# Side-chain replacements in a nanobody directed at TCHQD

Target, the Arabidopsis thaliana glutathione S-transferase TCHQD: MQLYHHPYSIDSQRVRLALEEKGIDYTSYHVNPITGKHMDPSFFRMNPNAKLPVFRNGSHIILDTIEIIEYLERIAEVSSGIEDATFNREVVEWMRKIREWESKLFTLAHIPDNRRLYVSKFLRMVVIARMAESPDLASAYHRKLREAYDTEDKLKDPGALRRSKDHLLRLLDEVETKLEGTTYLAGNEFSMADVMLIPVLARLSLLDLEEEYISSRKNLAEYWALVRRRPSYKKVIGRYFNGWRKYATLVKTWMFVRVRSLLRKY

Starting nanobody (VHH): QVQLQESGGGLVQPGGSLRLSCAASGFTFSTYAMNWVRQAPGEGREWVSSISSSGGSTYYADSVKGRFTIARDNVKNTLYLLMDSLKSDDTAVYYCARDWRYSSWYKPYFDSWGQGTQVTVSS

The site was mostly helical and highly charged, with target E67, E70, R74, R89 and R96 alongside nonpolar I66, F87 and V92. Residues are numbered sequentially along each chain, without an antibody numbering scheme. All structures and binding outcomes were computed, and none was measured.

## Round 1: Y102->V + W105->E

Engineered into the starting nanobody, Y102->V + W105->E greatly loosened predicted binding. In CDR3, Y102 had rested against target I66, V92 and R96 and made a backbone hydrogen bond with E70, while W105 had lain against target Y71 and R74. The variant could not be placed reliably and was dropped. Lost aromatic surface was a plausible cause, although neither replacement was tested alone.

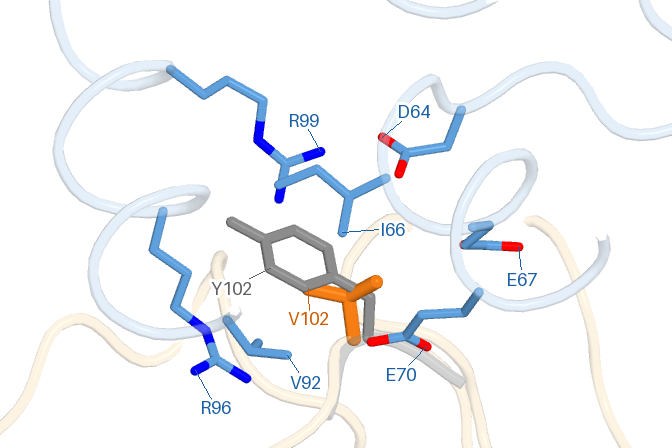
Y102->V near target I66, E70, V92 and R96, with the old side chain gray, the new one orange and target residues blue. Only one of the repeated predictions is pictured each time, with dashes for its possible hydrogen bonds; the text goes by what most predictions agree on, which may be fewer bonds.

## Round 2: S54->T

S54->T was a predicted loss for binding. This CDR2 position kept its hydrogen bonds to target E67 and added packing against D64 and E67. Elsewhere, binder T31 and S52 lost packing, and W105 exchanged target Y71 for E73 and E77. The extra methyl group may have shifted the fit, and serine was retained.

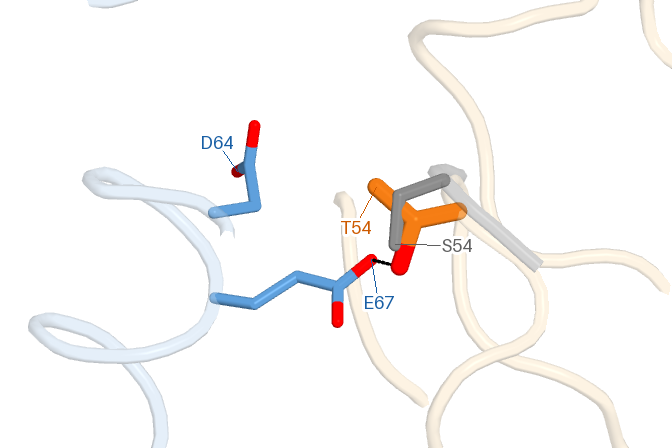
S54->T beside target D64 and E67.

## Round 3: S104->G + W105->Y + Y106->W

Against the starting design, S104->G + W105->Y + Y106->W won on predicted binding and was carried forward. Position 104 had no stable contact before or after. Y105 kept target R74 but lost Y71, while the larger W106 reached E77 as well as R74. Binder K107 gained salt bridges to target E77 and E83. The rearranged rings may have suited this helix better, but no single replacement could be credited.

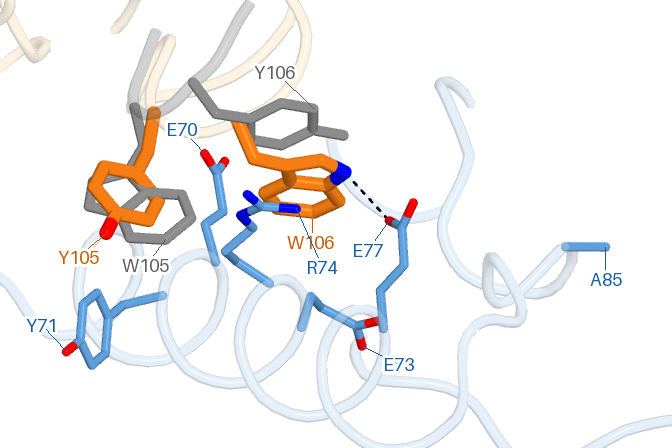
W105->Y + Y106->W with target Y71, R74 and E77.

## Round 4: D111->Y

Introduced into the best design so far, D111->Y sharply weakened modelled binding and was discarded. D111 in CDR3 had formed a salt bridge with target R89, and the tyrosine variant had no dependable binding geometry. Removing the arginine's acidic partner, adding bulk, or both could have been responsible.

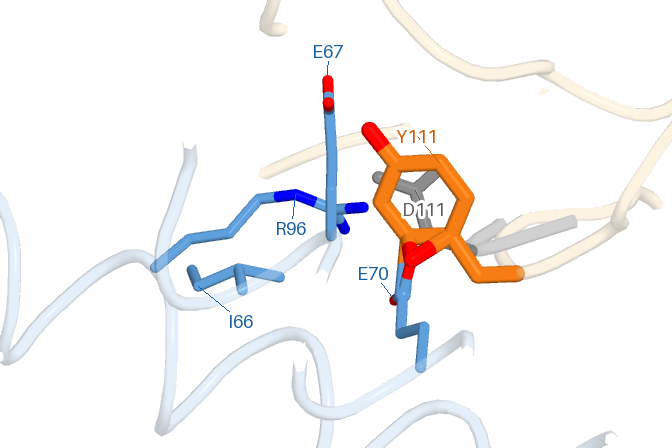
D111->Y with target I66, E67, E70 and R96, the old binder superimposed on the new pose.

## Round 5: T31->S

T31->S was computed to be binding-neutral and was not adopted. In CDR1, serine kept the packing and backbone hydrogen bond with target R96 but lost threonine's other hydrogen bond to it, which therefore seemed dispensable.

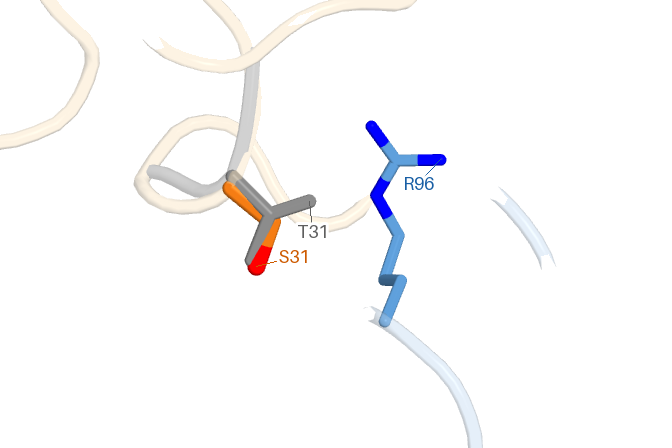
T31->S next to target R96.

## Round 6: G56->Y + S57->T

Against the best design so far, G56->Y + S57->T likely tied on predicted binding. Where glycine had no lasting contact, Y56 met target P48 and L63 and hydrogen-bonded to N49. Position 57 still only grazed target E67. Binder Y105 lost its packing against target R74, possibly offsetting the added surface. The pair was not kept.

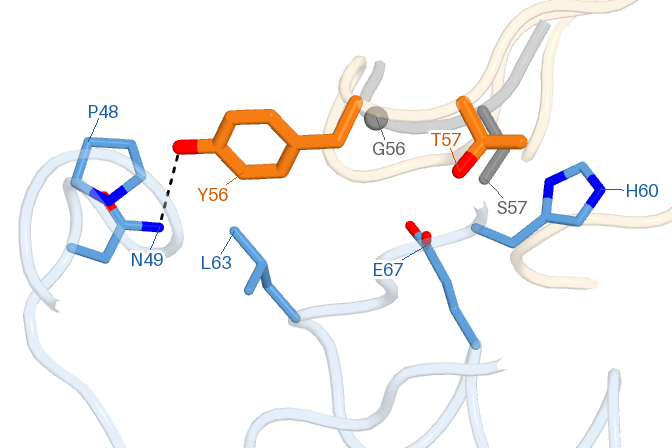
G56->Y + S57->T with target P48, N49, L63 and E67.

## Round 7: S57->T

On its own, S57->T preserved predicted binding and was set aside. Serine had brushed target E67, and threonine brushed both H60 and E67, consistent with a tolerant position at the rim.

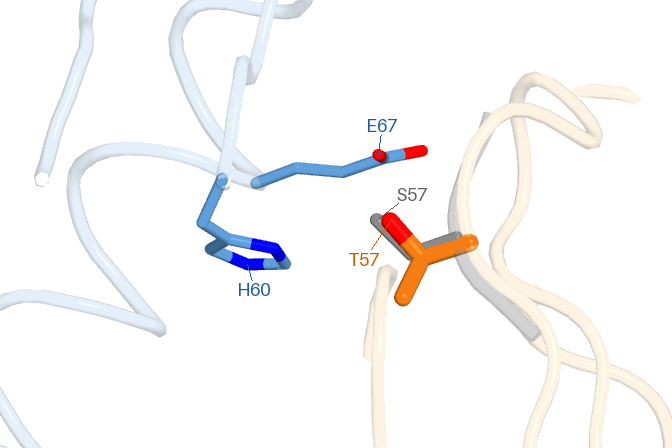
S57->T near target H60 and E67.

## Round 8: Y109->E

Y109->E was a predicted gain for binding and was carried forward. This CDR3 tyrosine had made only glancing contact with target E83, whereas glutamate formed a salt bridge with R89. Binder R98 also no longer sat close to that target arginine. Better charge pairing was the likely explanation.

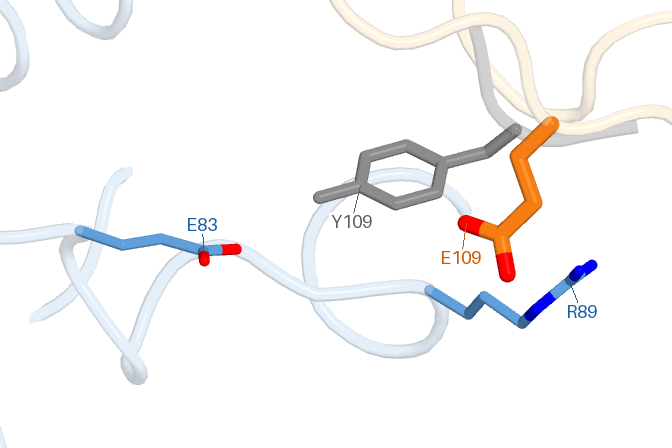
Y109->E with target E83 and R89.

## Round 9: T31->D + W106->Q

Compared with the new best design, T31->D + W106->Q probably lost on modelled binding and was not retained. D31 gave up a hydrogen bond to target R96 and lay near the like-charged E100. W106 had rested on target E70 and R74, but glutamine found no stable partner. Either repulsion or lost ring packing could have contributed.

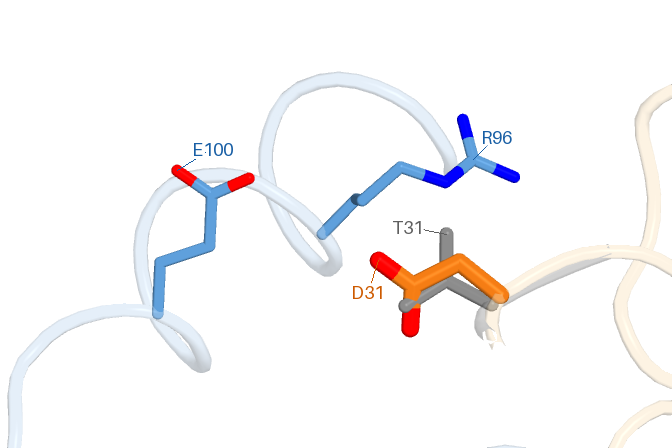
T31->D with target R96 and E100.

## Round 10: T31->S + S57->Q

Built into the best design so far, T31->S + S57->Q left expected binding about the same, and neither was kept. S31 again lost a hydrogen bond to target R96. Position 57, previously just skimming target H60, now hydrogen-bonded to H60 and E67 and leaned on I62. Binder K107 and D111 lost salt bridges to target E77 and R89, respectively, perhaps cancelling any benefit.

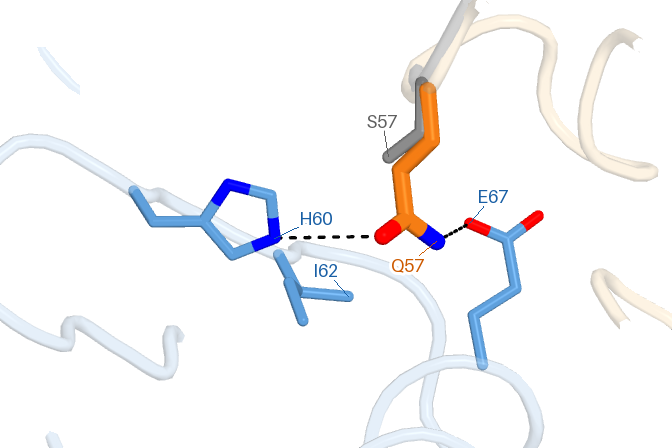
S57->Q with target H60, I62 and E67.

## Round 11: T31->S + E109->D

T31->S + E109->D was binding-neutral in the prediction and was not adopted. S31 behaved as before, and the shorter D109 still paired with target R89, although binder D111 no longer did. One acidic partner for R89 thus appeared sufficient.

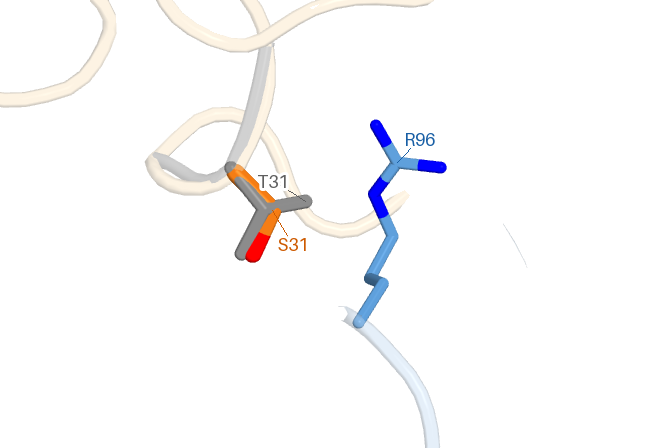
T31->S beside target R96.

## Round 12: S57->T + G104->N

Against the best design so far, S57->T + G104->N came out ahead on computed binding and was carried forward. Position 57 remained marginal to target H60, and N104 had no persistent contact where glycine had grazed E70.

The new contacts arose nearby: binder S103 added packing and a hydrogen bond with target E70, and Y105 bonded to target H60, while binder K107 lost its salt bridges. Since S57->T alone had been neutral in an earlier background, N104 or the combination may have repositioned CDR3.

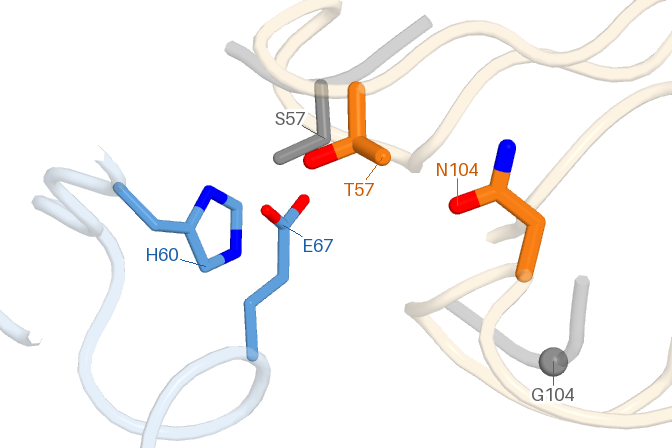
S57->T + G104->N with target H60 and E67.

## Round 13: T31->S + N35->H

Added to that design, T31->S + N35->H maintained predicted binding and was not taken further. Binder positions 31 and 32 each lost a hydrogen bond to target R96, apparently at little cost. Position 35 had no consistent target contact with either side chain.

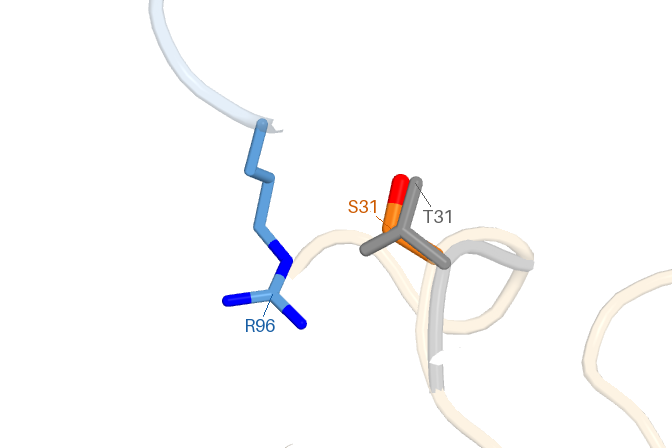
T31->S against target R96.

## Round 14: R101->P + Y105->L + W106->Y

R101->P + Y105->L + W106->Y was a large predicted loss for binding and was rejected. R101 had touched the target only lightly. Y105 had engaged target H60, Y71 and R74, while W106 had covered E70, E73, R74 and F87 and hydrogen-bonded to E77. No reliable pose emerged. Proline may have distorted the loop, or the smaller side chains may have removed needed packing.

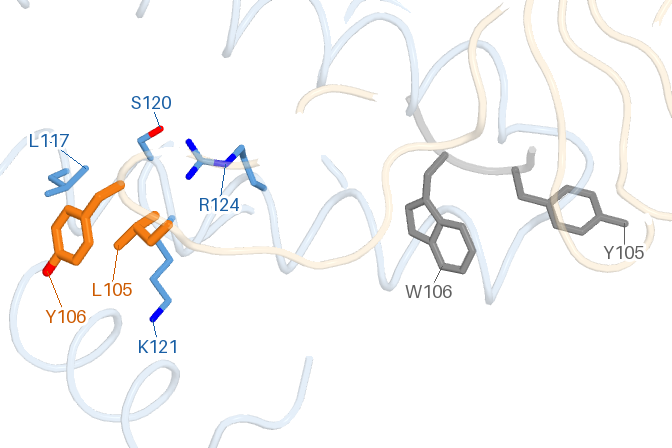
Y105->L + W106->Y with target L117, S120, K121 and R124, the old binder superimposed on the new pose.

## The final design and the target's preferences

The best design came from round 12 and carried S57->T + S104->N + W105->Y + Y106->W + Y109->E. Its predicted binding was far better than that of the start, and its interface was modelled with confidence.

Final sequence: QVQLQESGGGLVQPGGSLRLSCAASGFTFSTYAMNWVRQAPGEGREWVSSISSSGGTTYYADSVKGRFTIARDNVKNTLYLLMDSLKSDDTAVYYCARDWRYSNYWKPEFDSWGQGTQVTVSS

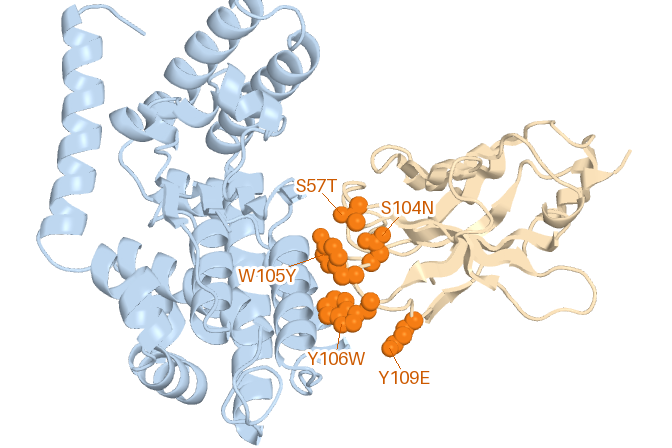
The final complex, with the target pale blue, the binder pale orange and side chains that differ from the start as orange spheres.

The predictions favored an aromatic CDR3, with binder W100 and Y102 around target V92 and R96, and Y105 and W106 around target R74. They also favored an acid at binder position 109, either glutamate or aspartate, to pair with target R89. Small hydroxyl side chains served the target's acids: binder S52, S53 and S54 bonded to E67, and S103 to E70. Binder T31 and Y32 held target R96, with serine tolerated at 31.

The predictions disfavored threonine at binder position 54 and tyrosine at 111. Every variant that made 102, 105 or 106 nonaromatic also fared worse or probably worse, though always alongside other replacements, and aspartate at 31 remained suspect. Extra contacts from 56 and 57 brought no predicted advantage in the combinations that made them.